# Redesigning a helical minibinder for a sulfurtransferase TusA family protein

The target is a sulfurtransferase TusA family protein from Archaea. The minibinder covers a patch made of a loop, the helix that follows it, and a second helix alongside. The patch is chemically mixed: an exposed tyrosine, a cysteine and a proline in the loop, a histidine and a lysine on the first helix, and acidic residues around the start of the second. Every structure here is a prediction, and every outcome is worked out from such predictions; nothing has been tested at the bench.

Target sequence: MSSNEVSTKVTHHLDVLGFYCPVPLHEMKKGLEQLKSGDVMQVIADDPETLHDIPMYLGRTDHILHDLINSSGEFTFIIEVSK

Starting binder sequence: SRALFRRVRAYLDSISEEQFERQARQFFEFMRSLPEEEARRIFELGMSEENIEEAYNLLYDIFLPRFGGDPEVAGLGAFHYAAIAYKIGQLAQQ

Here is the predicted structure of the unmutated complex.
């Protein structure tokens, strides 16, 4: 599947820079609960544990992790809400 | 408890010195937020393989109300902090 054929627009932002386990996961779960199917949440974190914790949690849900970008120790997760 | 300790050892082996240092600072900030006697008990329990499950359970009970009663979040936090307490305790015994 070509990424050029999918347009994913971020509708909501969550900034958890400076927070460590388990706070980033907690805040992400709260945010996702408040959103509707089709919403796209961008999560920005710098706790390395999020690289394991967030994908593992999302794998147990119907939500879709579209992208995970590491830019100089800041991690961006692009998550589509699917309920 | 041996299964828990094996997971703790594996986790500690997987993190860098920089990660440990950051997490240890967070751990000490958390411990300062607790009554002195409770903080001391967590540290003492976390120092040995024999008591790490009890340390985990104590931390879980502390975290559960702090994170909205979410057992997954509380368990993740309790595991992380029990592991860090164990490593700090091992280093302090040297």
């Amino acid at each position: 599947m070509s990424s050029n054929e999918v347009s994913t627009k971020v509708t909501h932002h969550l900034d958890v820079l400076g927070f460590y386990c388990p706070v980033p996961l907690h805040e992400m779960k709260k945010g996702l609960e408040q959103l509707k199917s089709g919403d796209v949440m961008q999560v920005i974190a710098d706790d390395p544990e999020t690289l394991h914790d967030i994908p593992m949690y999302l794998g147990r849900t119907d939500h879709i992790l579209h992208d995970l970008i590491n830019s100089s120790g800041e991690f961006t997760f692009i998550i589509e809400v699917s309920k | 408890s041996r299964a828990l300790f094996r997971r703790v050892r594996a986790y500690l082996d997987s993190i860098s010195e920089e990660q440990f240092e950051r997490q240890a600072r967070q751990f000490f900030e958390f411990m300062r937020s607790l009554p002195e006697e409770e903080a001391r008990r967590i540290f003492e329990l976390g120092m040995s393989e024999e008591n790490i499950e009890e340390a985990y359970n104590l931390l879980y009970d502390i975290f559960l109300p702090r994170f909205g009663g979410d057992p997954e979040v509380a368990g993740l936090g309790a595991f992380h902090y029990a592991a860090i307490a164990y490593k700090i305790g091992q280093l302090a015994q040297q």

In the starting model, the binder's helices 1, 2 and 5 and the loop before helix 5 supply the contacts. Gln26 and Arg22 on helix 2 lie against target Tyr20, and Gln26 also hydrogen-bonds to the backbone of Cys21. Phe67, in the loop, packs on Pro22, Val23 and His26. Asp70 and Glu72 form salt bridges with Lys29, and Glu72 also pairs with Arg60. Leu76 and His80, further along helix 5, pack on Cys21. This design is the first running best.

## R22I + F67R

This variant changes helix 2 and the loop before helix 5 together, and it is predicted to bind far more weakly than the start, which remains the running best. In the start, Arg22 packs on target Tyr20, and Phe67 packs on Pro22, Val23 and His26. The model does not place the variant reliably, so its new contacts cannot be read. A likely reason is that F67R puts a charge where an aromatic ring had met a largely nonpolar pocket, though R22I may share the blame.

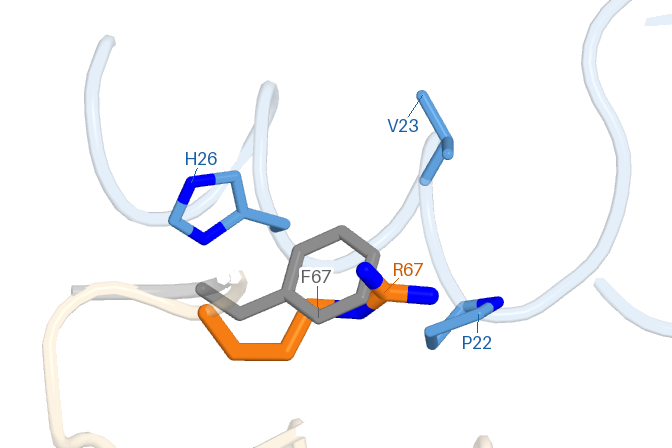
F67R laid onto the earlier design's pose, near target Pro22, Val23 and His26, with the old side chain gray, the new one orange and the target blue. Here and below, any dashes link polar atoms that lie close in one sampled model; the text goes by what most predictions agree on, which may be fewer bonds.

## Q19N + P71E

One substitution is on helix 2 and the other at the start of helix 5; together they are expected to make almost no difference. The running best is kept. Gln19 packs on target Pro48, and the shorter Asn19 has no steady contact. Residue 71 has none before or after. The packing of Gln19 therefore seems to be worth little in this background, although two small effects could also be cancelling out.

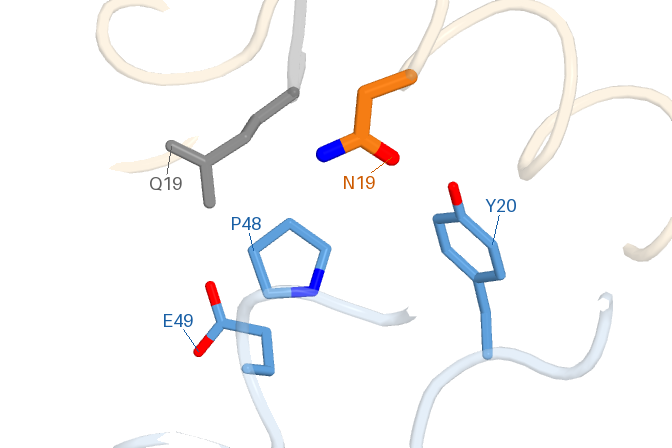
Q19N on binder helix 2, with target Tyr20, Pro48 and Glu49.

## Q23N + F67T + E72S

This triple variant is expected to hurt badly, and the running best does not change. Before the substitutions, Gln23 only grazes Asp47 and Glu49, Phe67 fills the space beside Pro22, Val23 and His26, and Glu72 pairs with Lys29 and Arg60. The variant has no dependable predicted pose. F67T removes an aromatic ring and E72S removes a charge that had faced two basic residues. Either loss could plausibly matter, and the combination does not separate them.

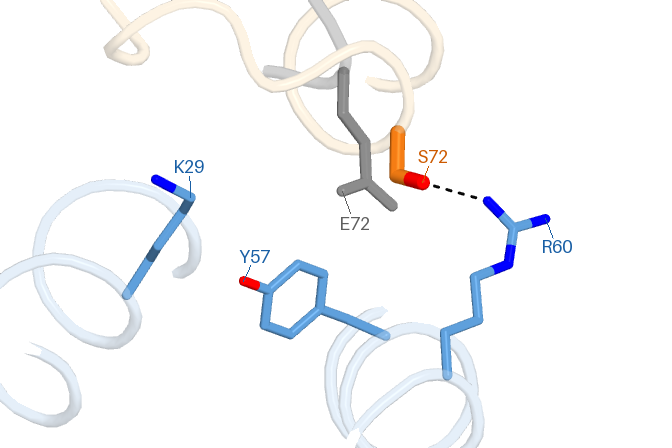
E72S on binder helix 5, with target Lys29, Tyr57 and Arg60.

## G77F

This single substitution on helix 5 is predicted to weaken binding severely, so the running best stands. Gly77 makes only slight contact with target Cys21 and Pro22. Because nothing else changes, the loss belongs to phenylalanine at this position. The likely problem is size: a large ring replaces a residue with no side chain where the two proteins already lie close together. The variant's own contacts are too uncertain to confirm that.

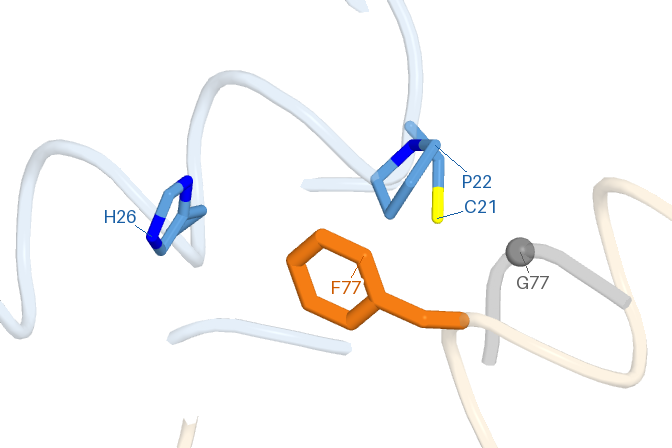
G77F on binder helix 5, with target Cys21, Pro22 and His26.

## I15Q + E72D

This pair joins a substitution in the loop between helices 1 and 2 to one on helix 5. It is predicted to bind more weakly, and the running best is retained. Ile15 makes only marginal contact with target Glu49, while Glu72 forms salt bridges with Lys29 and Arg60. Aspartate keeps the negative charge but is shorter, so it may reach those two basic residues less well. The pose is unreliable, and I15Q could also contribute.

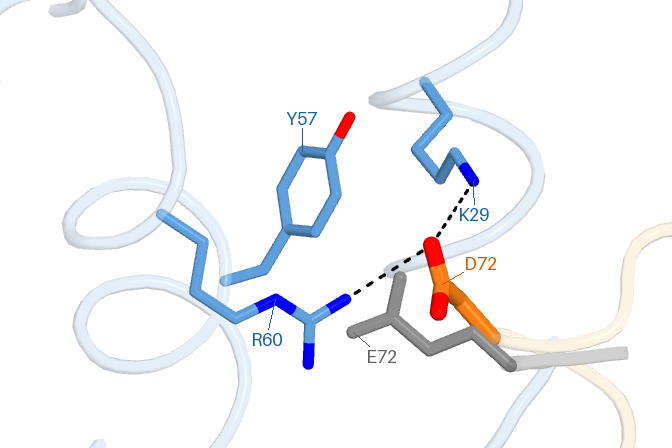
E72D on binder helix 5, with target Lys29, Tyr57 and Arg60.

## Q19N + E72D

Here the shorter acid on helix 5 is paired with Asn19 on helix 2. The variant is again expected to hurt, and it is not carried forward. Gln19 gives up its place against Pro48, and Glu72 its longer reach toward Lys29 and Arg60. Since Q19N made little difference alongside P71E, E72D is the likelier source of the loss, but no variant tests it alone. The new contacts cannot be read with confidence.

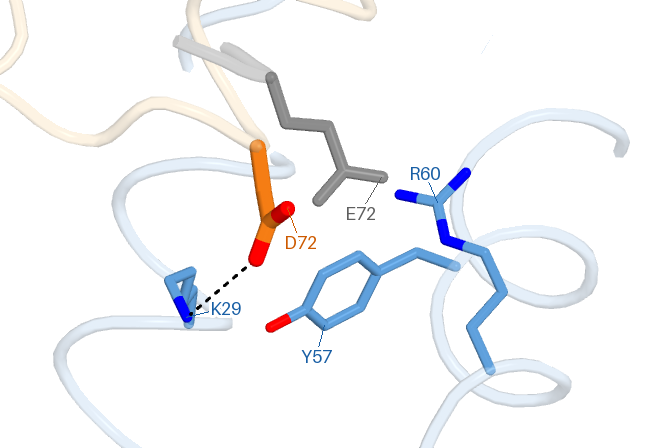
E72D in the variant that also carries Q19N, with target Lys29, Tyr57 and Arg60.

## A3E + Q26G

With one substitution on helix 1 and one on helix 2, this variant is predicted to bind more tightly and becomes the running best. Residue 3 has no steady target contact before or after. Gln26 loses its packing on Tyr20 and its hydrogen bond to the backbone of Cys21, and Gly26 merely brushes Tyr20. Meanwhile, the binder's Arg22 gains salt bridges with the target's Asp46 and Asp47. Those opposite charges may repay the lost contacts, perhaps because the smaller residue 26 leaves more room. The two substitutions are not separated.

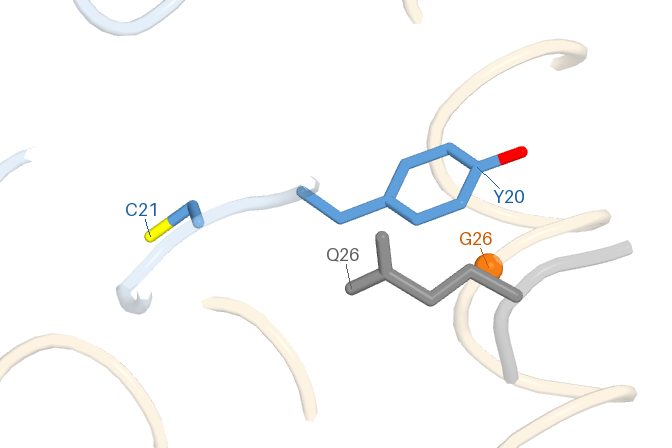
Q26G on binder helix 2, with target Tyr20 and Cys21.

## Q19D + Q23R + A92L

Two substitutions on helix 2 and one near the end of helix 5 make up this variant, which is predicted to bind more weakly than the running best and is set aside. Arg23 does form salt bridges with Asp47 and Glu49, where Gln23 had made only light contact. But Arg22 loses its own salt bridge and packing with Asp47, and Asp19 exchanges Gln19's hydrogen bond to Glu49 for packing on Pro48. Residue 92 touches nothing steadily in either design. The new arginine may simply compete with Arg22 for the same acid, so an added salt bridge need not be a net gain.

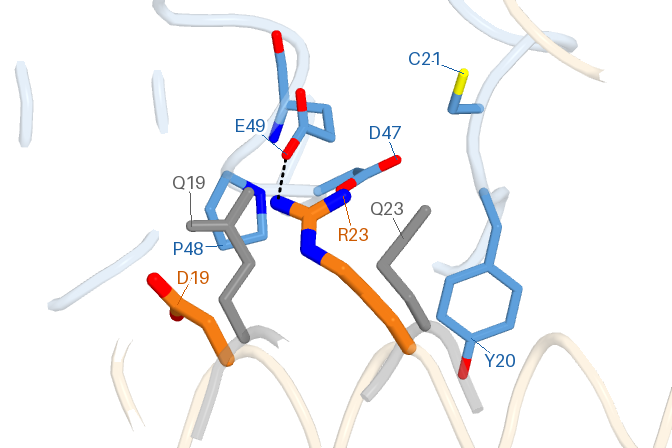
Q23R and Q19D on binder helix 2, with target Tyr20, Cys21, Asp47, Pro48 and Glu49.

## F67Q + G68A

These neighboring substitutions in the loop before helix 5 are expected to hurt badly, leaving the running best in place. Phe67 had packed on Pro22, Val23 and His26, and Gly68 had only skimmed His26. The variant's pose is not trustworthy. Glutamine is polar and lacks an aromatic ring, so it is probably a poor replacement here, although G68A cannot be cleared.

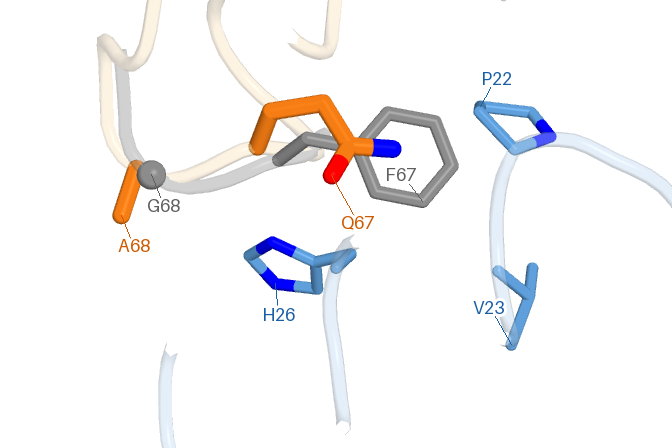
F67Q and G68A laid onto the earlier design's pose, near target Pro22, Val23 and His26.

## F67I

Made alone, this loop substitution is predicted to weaken binding severely, and the running best is unchanged. It is a cleaner test of what Phe67 contributes against Pro22, Val23 and His26. Isoleucine is also nonpolar, so greasiness alone does not appear to be enough. The flat aromatic ring probably matters, even though the unreliable pose hides what replaces it.

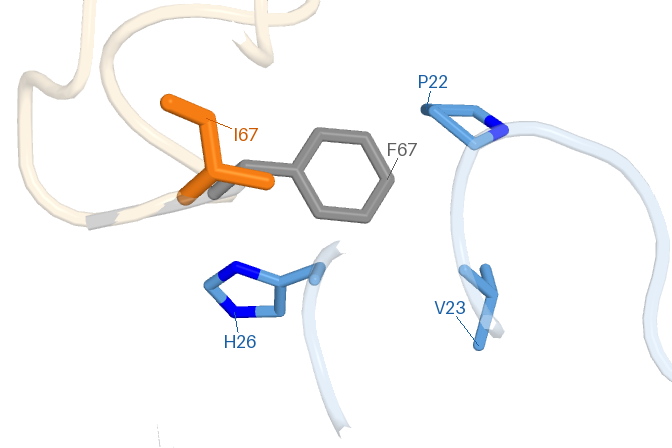
F67I laid onto the earlier design's pose, near target Pro22, Val23 and His26.

## R22H + L76R

This variant alters helix 2 and helix 5 at once. It is predicted to bind far more weakly, so the running best carries on. Arg22 had paired with Asp46 and Asp47 while packing on Tyr20, Asp47 and Pro48; Leu76 had packed on Cys21, Leu25 and Asp53. Histidine is shorter and less reliably charged than arginine, and L76R places a charge beside nonpolar Leu25. Both are plausible faults, but the pose is too uncertain to divide the blame.

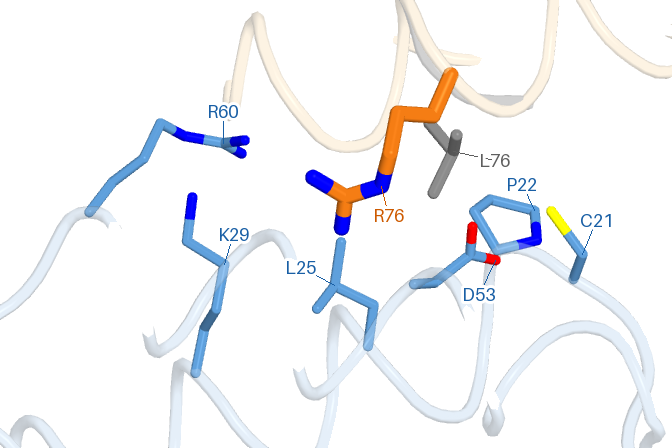
L76R laid onto the earlier design's pose, near target Cys21, Pro22, Leu25, Lys29, Asp53 and Arg60.

## Q23I

This lone substitution on helix 2 is predicted to bind more tightly and replaces the running best. Gln23 had made only faint contact with Tyr20, Cys21, Asp47 and Glu49, whereas Ile23 packs on Pro48 and Glu49. A nonpolar side chain probably suits the proline better. Other contacts shift as well: Phe63 gains packing on Pro22 and His80 a hydrogen bond to Glu49, while Arg22 loses Asp47 but packs on Asp46, and Leu76 loses Cys21.

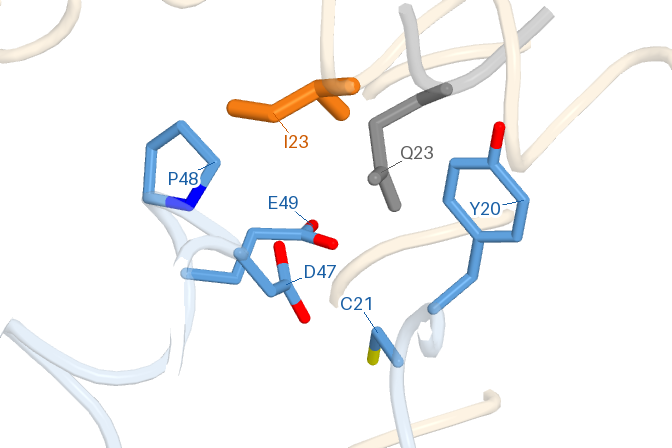
Q23I on binder helix 2, with target Tyr20, Cys21, Asp47, Pro48 and Glu49.

## F67Y + E72Q + G77A

One loop substitution and two on helix 5 go in together, and the variant is expected to help; it becomes the running best. Tyr67 still packs on Pro22 and His26 but no longer on Val23. Gln72 gives up the salt bridge with Lys29, keeps its packing on Tyr57 and adds Arg60. Ala77 now packs on Pro22, where Gly77 had made only slight contact, while Val73 loses His26. The small nonpolar Ala77 is a reasonable source of the gain, but the three effects are not isolated.

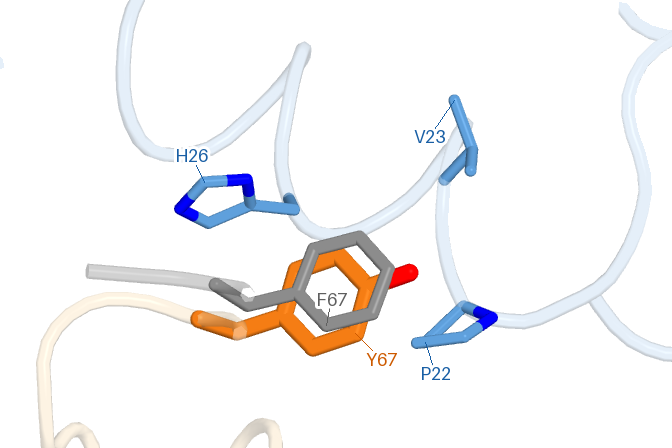
F67Y in the loop before binder helix 5, with target Pro22, Val23 and His26.

## R22N

Changed by itself, residue 22 on helix 2 gives a variant predicted to bind more weakly, and the running best holds. Arg22 pairs with Asp46, hydrogen-bonds to the backbone of Phe19, and packs on Tyr20, Asp46 and Pro48. Asn22 retains only the packing on Pro48. The simplest inference is that this acidic edge of the target rewards a long, positively charged side chain, which asparagine cannot replace.

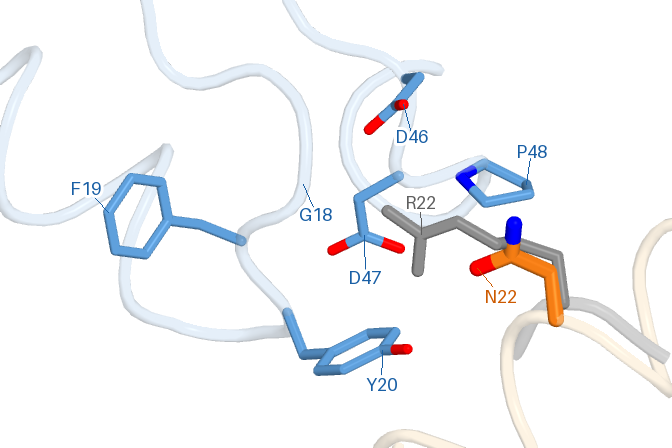
R22N on binder helix 2, with target Gly18, Phe19, Tyr20, Asp46, Asp47 and Pro48.

## Y67W + D70F + Y81W

This variant places three large aromatic residues in the loop and on helix 5. It is predicted to bind far more weakly, and the running best remains. Tyr67 had packed on Pro22 and His26, Asp70 had formed a salt bridge with Lys29, and the side chain of Tyr81 had hydrogen-bonded to the backbone of Cys21. D70F certainly removes the negative charge facing Lys29, which may be costly. The bulkier tryptophans may also fit poorly, and without a reliable pose the causes stay mixed.

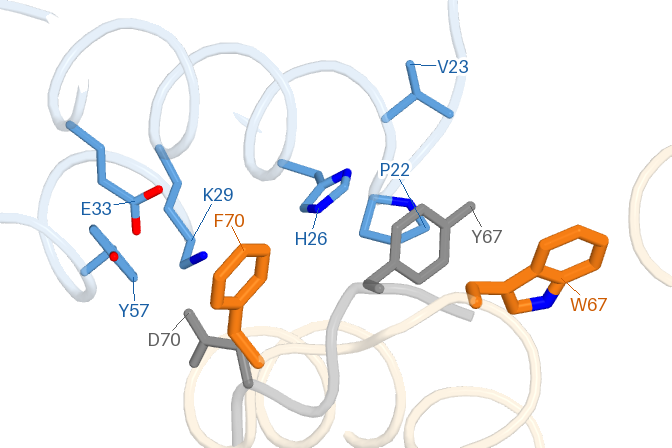
Y67W and D70F laid onto the earlier design's pose, near target Pro22, Val23, His26, Lys29, Glu33 and Tyr57.

## G26R

This single substitution on helix 2 is expected to hurt badly, so the running best keeps its glycine. Gly26 lies lightly against Tyr20. Arginine is far larger, and the likeliest explanation is that it does not fit at this close approach. The predicted pose is too uncertain to show where the new side chain goes.

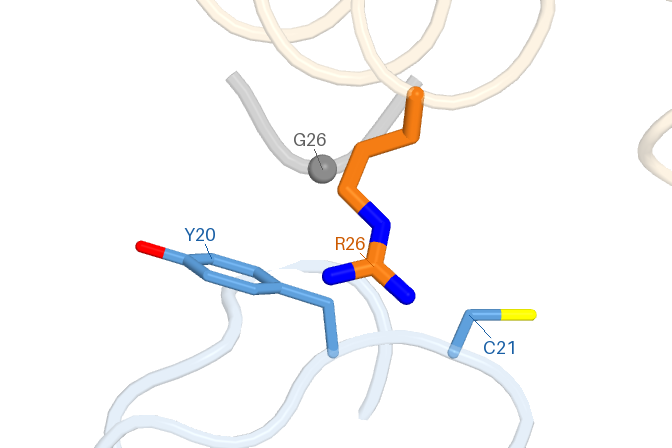
G26R on binder helix 2, with target Tyr20 and Cys21.

## Y67F

This substitution removes only the hydroxyl group from the loop tyrosine, and predicted binding is essentially unchanged. The running best is kept. Phe67 packs on Pro22, Val23 and His26, while Tyr67 packs on Pro22 and His26. The shared aromatic ring seems to matter more than the hydroxyl. It also suggests that F67Y contributed little to the earlier three-substitution gain.

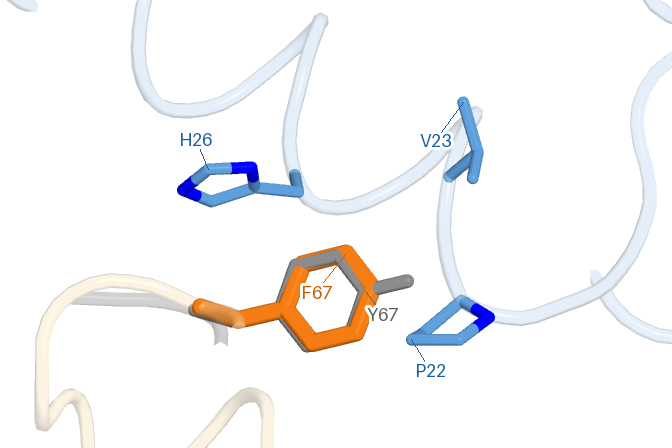
Y67F in the loop before binder helix 5, with target Pro22, Val23 and His26.

## The final design

The best design overall is the one carrying A3E, Q23I, Q26G, F67Y, E72Q and G77A. It is predicted to bind far more tightly than the start, and its modelled interface is confident.

Final binder sequence: SRELFRRVRAYLDSISEEQFERIARGFFEFMRSLPEEEARRIFELGMSEENIEEAYNLLYDIFLPRYGGDPQVAGLAAFHYAAIAYKIGQLAQQ

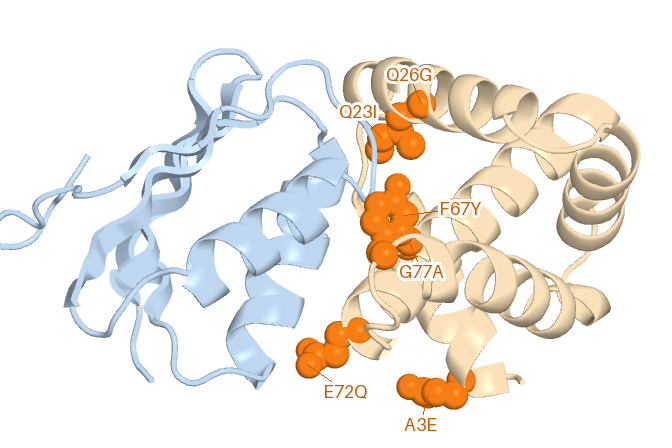
The whole final complex, with the target pale blue, the binder pale orange, and the side chains that differ from the start shown as orange spheres.

## What this target wants from a binder

The predictions favor an aromatic ring at binder position 67, against target Pro22 and His26. Phenylalanine and tyrosine are nearly interchangeable there. Isoleucine alone is expected to fail, and arginine, threonine, glutamine and tryptophan all appear in much weaker variants, though always with other substitutions.

On helix 2, the predictions favor arginine at position 22, beside Tyr20 and the acidic Asp46. Asparagine alone is expected to hurt, while isoleucine and histidine were tried only in combinations that did worse. Position 23 favors nonpolar isoleucine against Pro48 and Glu49. Arginine there gained salt bridges, but its variant still lost ground, so a new charge pair should be weighed against those it may disturb. Position 19 looks more tolerant: asparagine was roughly neutral in one pairing.

Two close-approach positions call for small side chains. Glycine suits position 26, where arginine is predicted to be very damaging. At position 77, phenylalanine alone is similarly damaging, while alanine belongs to an improved combination.

Along the rest of helix 5 and the loop before it, the advice is less certain. Leu76 is best kept nonpolar near Leu25, Met56 and Tyr57, and Asp70 is best kept acidic opposite Lys29, but their replacements were never tested alone. At position 72, glutamine belongs to an improved combination, whereas aspartate and serine appear only in weaker ones, so a salt bridge there seems dispensable, while a longer side chain that can pack on Tyr57 and Arg60 looks useful. Above all, the predictions warn against bulk where the proteins nearly touch, and against losing the aromatic ring at position 67.